Interviewer: The target is a helix-turn-helix transcriptional regulator from Klebsiella: MNIKPSGELGKKLKSIRVSEGISQSVLSDLTGISISTIKKYESGIIEPGGVTLRRFTTHQSFKKYTLWLMSDETSEAAGQVAPRLNFDEGDTNEH

The starting nanobody, numbered sequentially along its chain, is: DVQLVESGGGLVHPGGSLRLSCAASGRTNYIVFMGWFRQAPGKDREFVAAINSDNGRTYYADSVQGRFTISRDNDKNSVYLQMNSLKPEDTAVYYCAAKVGRNSVRLASNYLYWGRGTQVTVSS

Computed backbone of the complex, before any changes:
Amino acid sequence: MNIKPSGELGKKLKSIRVSEGISQSVLSDLTGISISTIKKYESGIIEPGGVTLRRFTTHQSFKKYTLWLMSDETSEAAGQVAPRLNFDEGDTNEH
Amino acid sequence: DVQLVESGGGLVHPGGSLRLSCAASGRTNYIVFMGWFRQAPGKDREFVAAINSDNGRTYYADSVQGRFTISRDNDKNSVYLQMNSLKPEDTAVYYCAAKVGRNSVRLASNYLYWGRGTQVTVSS
């Protein structure tokens, strides 16, 4: 099984945002987390706590990443995926 | 926060045409794409078409290319799907969908808002 690095949750949240192709401003509006706090998470200045993680794991746009966010695992059968590198909006190759 | 309402579905003979409409209301300023998916009985929901809200660029599934046209009204939150040369395999519930991210338009999981769907039936 994969090692789950301590203290990298902010980096994972950034990967989710980038994979969705949304700005920090849009993420702030979707989650209710201030832009200032999002910047601190993504730069590693602070670690996201349980309340922040719950906002992601219960949000319709982000709940598909829950297994990956918490355990570095995926499950096609459960619709649980890892974030992907940015793809062009017309990308046909991914699920 | 965003509501999508489809209309224009119905029963049509093979070779016929239908025009679907979708009206978006509410907090629509974050929508970057609107599109259409469809789901036939016993099958997964599949991508049909999408349009970029900013520049009007369109995308189509191979199975509908050349037969279907997605369009939108300027300065309105409505999109349309003109469906020509309809075939029995086009029979499905058609869903309007909207997304706020700029990742692929072809994956249903990338869409945040969904309508309730409108039935299209193509039958002799």
């Amino acid at each position: 099984m994969n090692i789950k690095p301590s203290g990298e949750l902010g980096k994972k949240l950034k990967s989710i945002r980038v994979s969705e192709g949304i700005s920090q401003s849009v993420l702030s509006d979707l989650t209710g987390i201030s832009i200032s706090t999002i910047k601190k998470y993504e730069s590693g200045i602070i670690e996201p706590g349980g309340v922040t993680l719950r906002r992601f794991t219960t949000h319709q746009s982000f709940k598909k990443y829950t297994l990956w966010l918490m355990s570095d695992e995926t499950s096609e059968a459960a619709g649980q995926v890892a974030p992907r590198l940015n793809f062009d909006e017309g990308d046909t190759n991914e699920h | 926060d965003v509501q999508l309402v489809e209309s224009g579905g119905g029963l049509v003979h093979p070779g016929g045409s239908l025009r679907l409409s979708c009206a978006a209301s509410g907090r629509t300023n974050y929508i970057v794409f609107m599109g259409w998916f469809r789901q036939a009985p016993g099958k997964d929901r599949e991508f049909v078409a999408a349009i970029n809200s900013d520049n009007g660029r369109t995308y189509y599934a191979d199975s509908v290319q050349g037969r279907f046209t997605i369009s939108r009204d300027n300065d309105k939150n409505s999109v349309y799907l003109q469906m020509n040369s309809l075939k029995p395999e086009d029979t499905a519930v058609y869903y309007c969908a909207a997304k706020v991210g700029r990742n692929s338009v072809r994956l249903a999981s990338n869409y945040l808002y969904w309508g309730r769907g409108t039935q299209v039936t193509v039958s002799s």

Designer: All structures and effects on binding described here come from a prediction model, not from laboratory measurement.

Interviewer: The first candidate is N52→D in the binder's CDR2, where the asparagine grazes target E89. What is the net effect on binding?

Designer: A large predicted loss, with no reliable placement on the target. The added negative charge probably repels the glutamate.

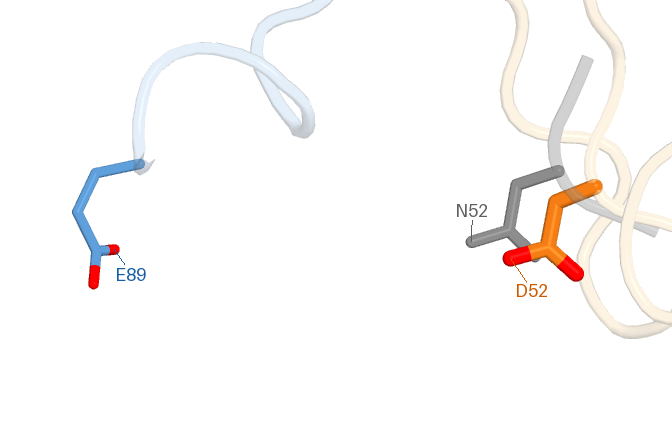
N52→D near target E89, with the old side chain gray, the new one orange and target residues blue. Dashes in these pictures mark polar contacts in a single prediction; the text goes by what most predictions agree on, which may be fewer bonds.

Interviewer: In CDR1, F33 rests against target E89. Could F33→I give a tighter hold?

Designer: No, the predicted hold is looser, and the binding arrangement becomes uncertain. Isoleucine may give up the ring's contact while offering the acid nothing in return.

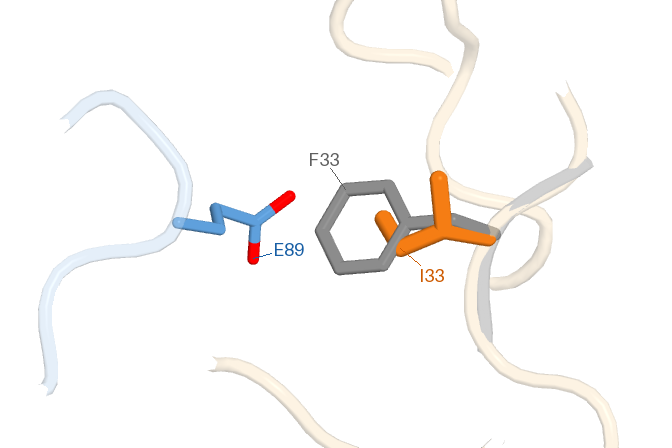
F33→I near target E89.

Interviewer: Would F33→K, replacing that same ring beside E89, be a step backward?

Designer: No, a predicted step forward, and it becomes the incumbent. The binder shifts, and K33 and its own R57 form salt bridges with target D91. Binder Y59 and V105 lose their hydrogen bonds to E89, but positive charge against this acidic loop seems to outweigh that.

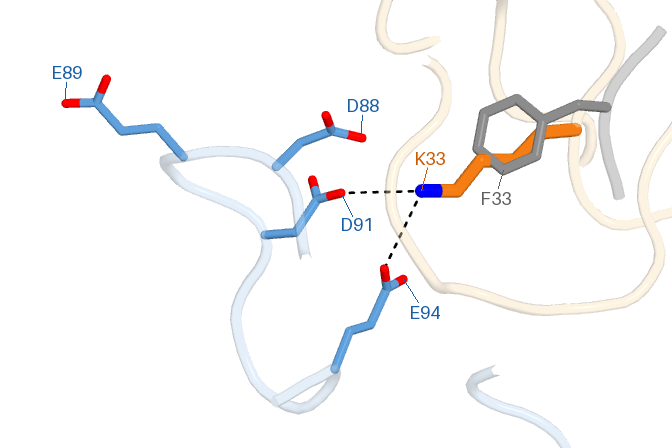
F33→K with target D88, E89, D91 and E94.

Interviewer: Y30 in CDR1 lies against target D29 and hydrogen-bonds to it. Is the Y30→R variant predicted to bind more strongly?

Designer: Yes, it appears to, so it is the new incumbent. R30 forms a salt bridge with D29, on a target helix, as does binder R27. A full positive charge likely suits that aspartate better than a hydroxyl does.

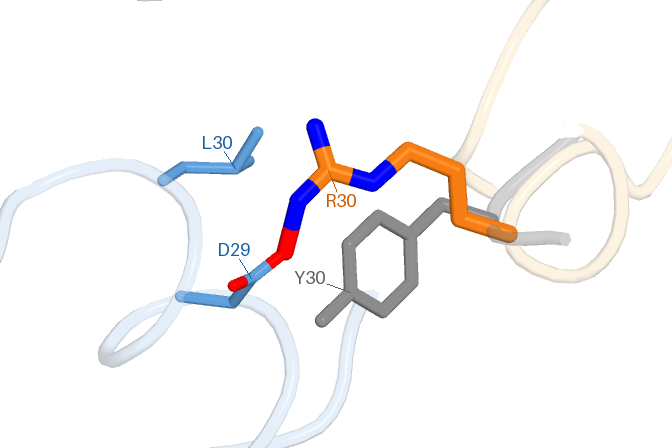
Y30→R with target D29 and L30.

Interviewer: S104 in CDR3 touches target N86 and F87, with a backbone hydrogen bond to N86 and another hydrogen bond to D88. Any binding penalty from S104→T?

Designer: None predicted, and no bonus either, so serine stays. Threonine loses the F87 contact but keeps both bonds, presumably because it is also small and carries a hydroxyl.

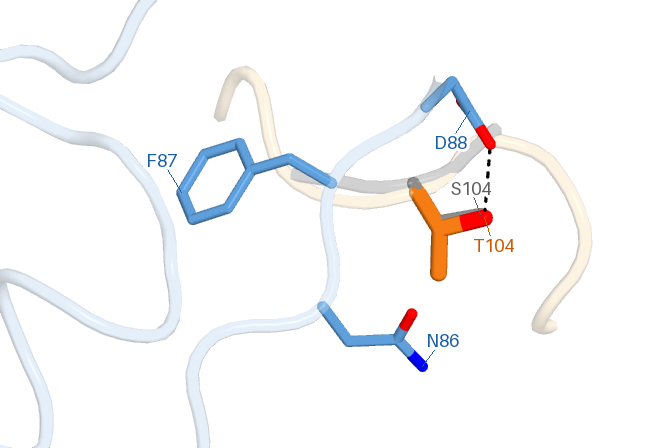
S104→T with target N86, F87 and D88.

Interviewer: D54 in CDR2 has no lasting contact with the target. What does D54→N do overall?

Designer: No net effect is predicted, and the incumbent stands. Some CDR3 contacts rearrange, but asparagine doesn't engage the target either. This charge is probably too distant to matter.

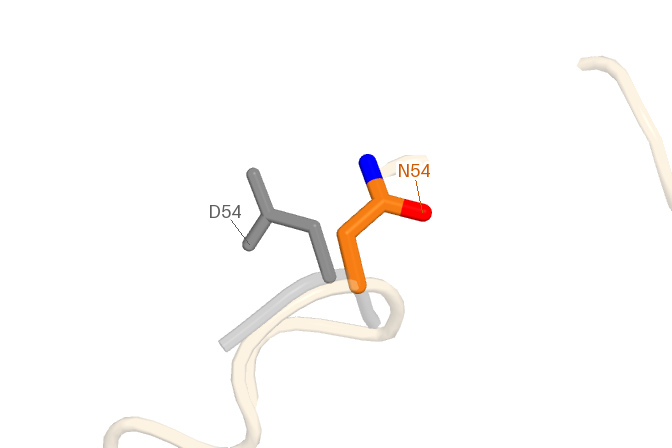
D54→N, with no target residue close enough to be drawn.

Interviewer: R106 in CDR3 forms a salt bridge with target D88. Could R106→W tighten the hold?

Designer: No, the predicted hold is much looser, with no dependable binding arrangement. Tryptophan removes a positive charge beside the acidic loop and adds a rigid ring, and either could be responsible.

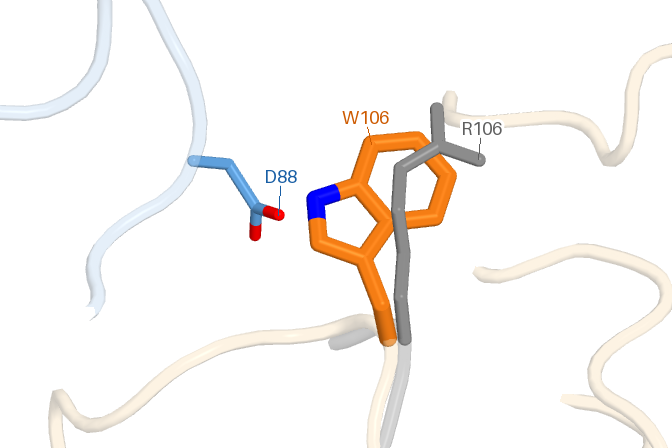
R106→W laid onto the earlier design's pose, with target D88.

Interviewer: Next come K33→S and N55→K together. K33 pairs with target D91, while N55 in CDR2 has no regular partner. A step backward?

Designer: Yes, predicted binding worsens sharply, and the model cannot settle on a complex. Losing the D91 salt bridge is a plausible cause, though the two changes can't be separated.

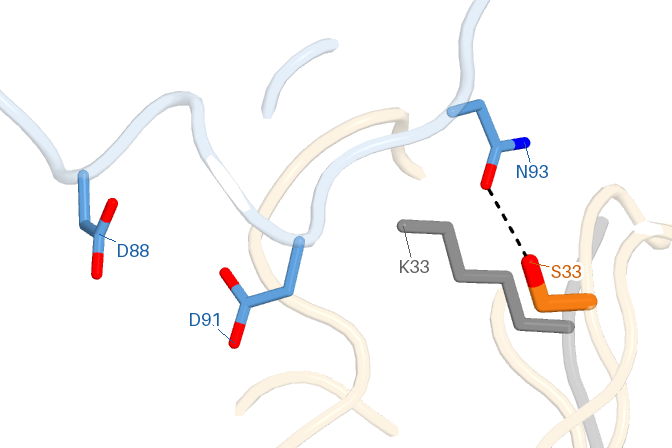
K33→S with target D88, D91 and N93.

Interviewer: R27 in CDR1 has a salt bridge to target D29. Is R27→P expected to bind more strongly?

Designer: No, it appears comparable, and arginine stays. Proline makes no sustained contact, so that bridge looks dispensable, perhaps because binder R30 already serves D29.

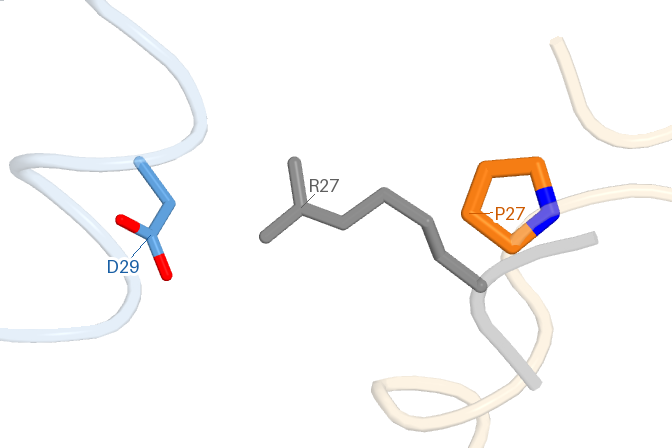
R27→P near target D29.

Interviewer: G101 in CDR3 only brushes target E20, G21 and I22. Any penalty from G101→S?

Designer: Yes, a large predicted penalty. Serine presses against E20, and binder S109 loses its backbone hydrogen bond to target K64, although other contacts appear. The loop may need glycine's small size or backbone freedom here.

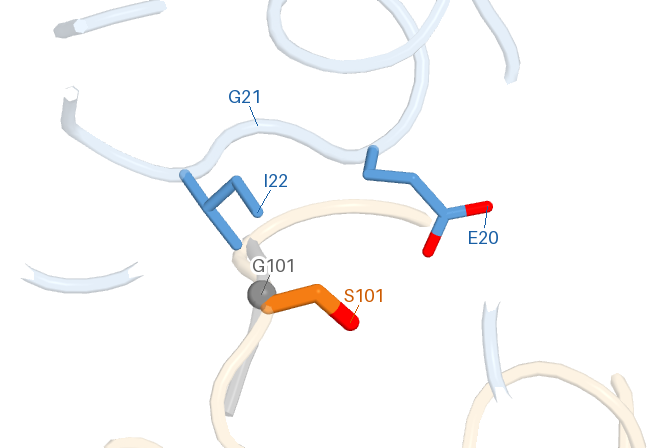
G101→S with target E20, G21 and I22.

Interviewer: Now take R30→Y with S104→Y. R30 pairs with target D29, and S104 contacts N86, F87 and D88. What is the net effect?

Designer: A large predicted loss, with no trustworthy placement. Restoring Y30 undoes an earlier gain, and a ring at 104 may crowd the target loop, but this pair doesn't show how the blame divides.

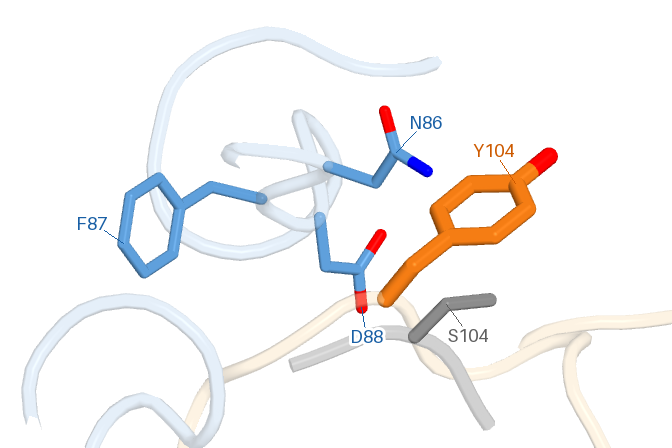
S104→Y with target N86, F87 and D88.

Interviewer: In CDR3, L107 skims target N86 and L112 sits against target Q60. Could L107→M with L112→Y give a tighter hold?

Designer: No, a far looser one is predicted. M107 still only skims N86, while Y112 lies against target L30 and S61. Binder R102 loses its backbone bond to E20, and binder N110 its bond to K64. The ring might displace the loop, but neither change is isolated.

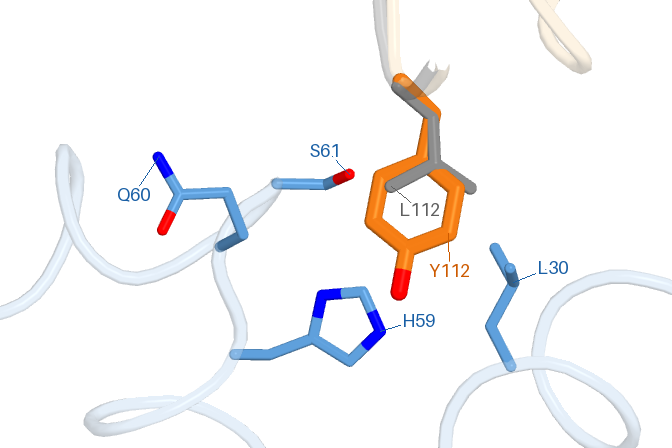
L112→Y with target L30, H59, Q60 and S61.

Interviewer: V105 in CDR3 hydrogen-bonds through its backbone to target D88. Would V105→I set the binder back?

Designer: Yes, predicted binding worsens greatly. Isoleucine keeps the bond and adds contact with D88. Binder R57 trades D91 for E89, and other contacts come and go. These don't clearly explain so large a drop, though the fit may be too snug for an extra carbon.

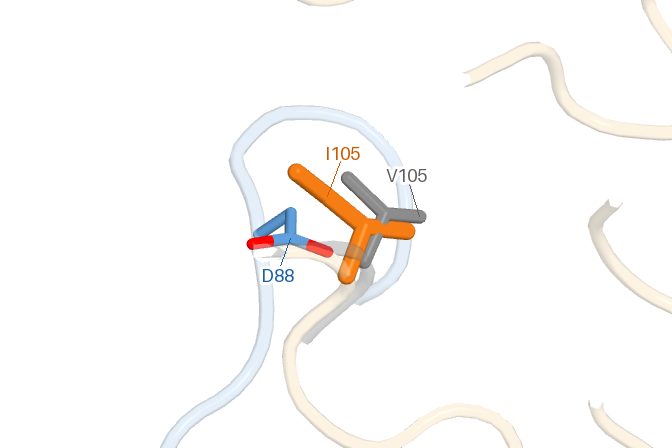
V105→I with target D88.

Interviewer: Back at G101, which lightly touches target E20, G21 and I22, is G101→L predicted to bind more strongly?

Designer: No, it appears to bind far more weakly, and no convincing complex emerges. Taken with the serine result, this suggests the position has little tolerance for a side chain.

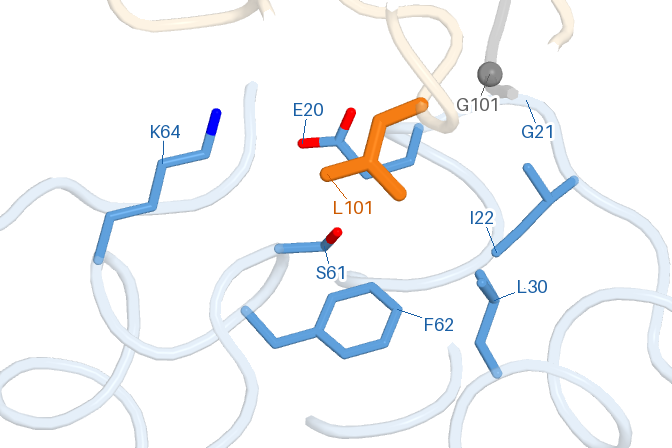
G101→L with target E20, G21, I22, L30, S61, F62 and K64.

Interviewer: Consider N52→R with S104→T. In the incumbent, N52 grazes target D91, and S104 contacts N86, F87 and D88. Any binding penalty?

Designer: None; it's a predicted bonus, and both changes enter the incumbent. R52 forms a salt bridge with D91, and T104 keeps serine's contacts. Binder K33 gains a bridge to D88 as R106 loses its own. Since S104→T alone was neutral, arginine probably supplies the gain, which fits the poor showing of aspartate at 52.

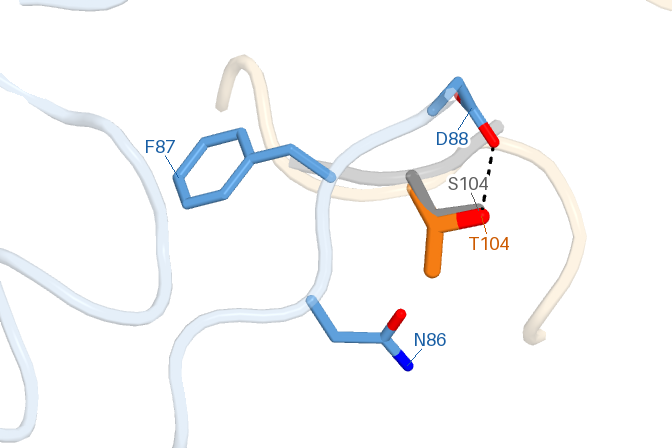
S104→T with target N86, F87 and D88.

Interviewer: T104 now hydrogen-bonds to target N86 and D88 and touches F87. What is the net effect of T104→Y?

Designer: A large predicted loss. Tyrosine leans on D88 but gives up both hydrogen bonds and the contacts with N86 and F87. The ring is probably too big to let the two backbones meet.

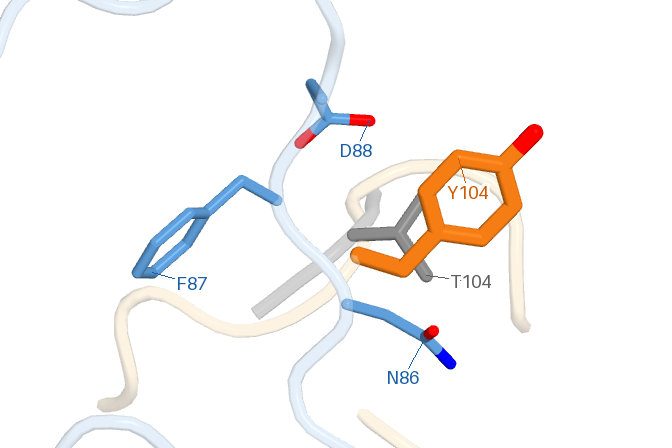
T104→Y with target N86, F87 and D88.

Interviewer: Could T104→N, at that same spot against N86, F87 and D88, give a tighter hold?

Designer: No, the predicted hold is much looser. Asparagine keeps both hydrogen bonds and loses the F87 contact, but threonine once lost that without cost, so the contacts don't explain the result. The site may prefer a compact hydroxyl side chain to an amide.

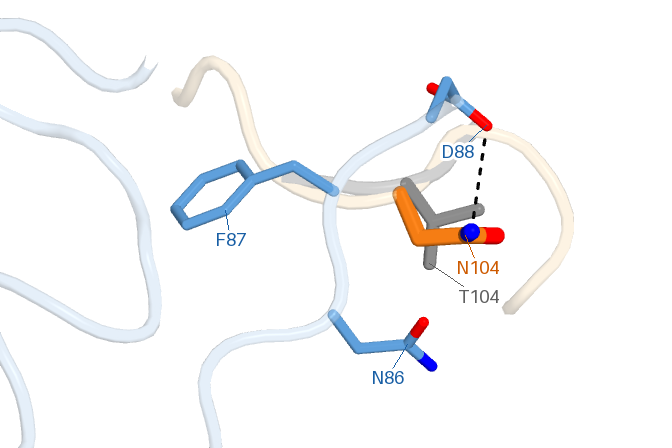
T104→N with target N86, F87 and D88.

Interviewer: Which design is best overall?

Designer: The one carrying Y30→R, F33→K, N52→R and S104→T. It is predicted to bind far better than the start, with a confidently modelled interface. Its sequence is: DVQLVESGGGLVHPGGSLRLSCAASGRTNRIVKMGWFRQAPGKDREFVAAIRSDNGRTYYADSVQGRFTISRDNDKNSVYLQMNSLKPEDTAVYYCAAKVGRNTVRLASNYLYWGRGTQVTVSS

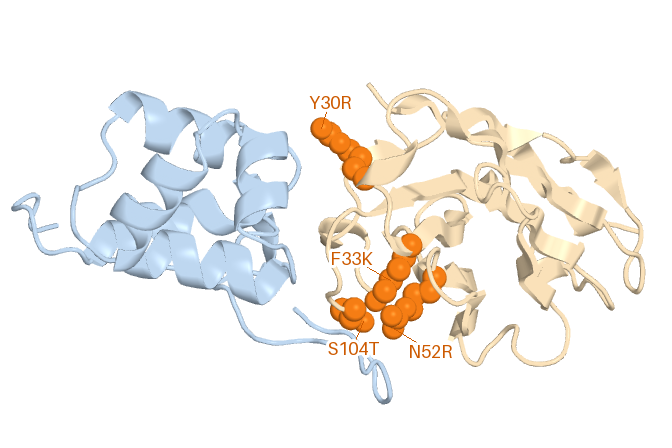
The whole final complex, with the target pale blue, the binder pale orange and side chains that differ from the start as orange spheres.

Interviewer: What does this target want from a binder?

Designer: The predictions favor long, positively charged side chains facing its acids. Binder K33, R52 and R57 converge on target D91, supported by binder Y59. K33 also reaches D88, and binder R30 pairs with target D29.

They also favor a CDR3 that fits closely, largely through backbone hydrogen bonds. Binder R102 and N103 follow target S19 to G21, binder T104 and V105 meet N86 to D88, and binder S109 and N110 hold K64. Binder V100 and L112 rest on target L30 and Q60.

In that loop, the predictions favor glycine at 101, serine or threonine at 104, valine at 105 and arginine at 106, even though R106 ends without its salt bridge. Binder positions 27 and 54 tolerate the changes tried. The things to avoid are an acid at 52, an uncharged residue at 33 and extra bulk in CDR3, even when it adds a contact.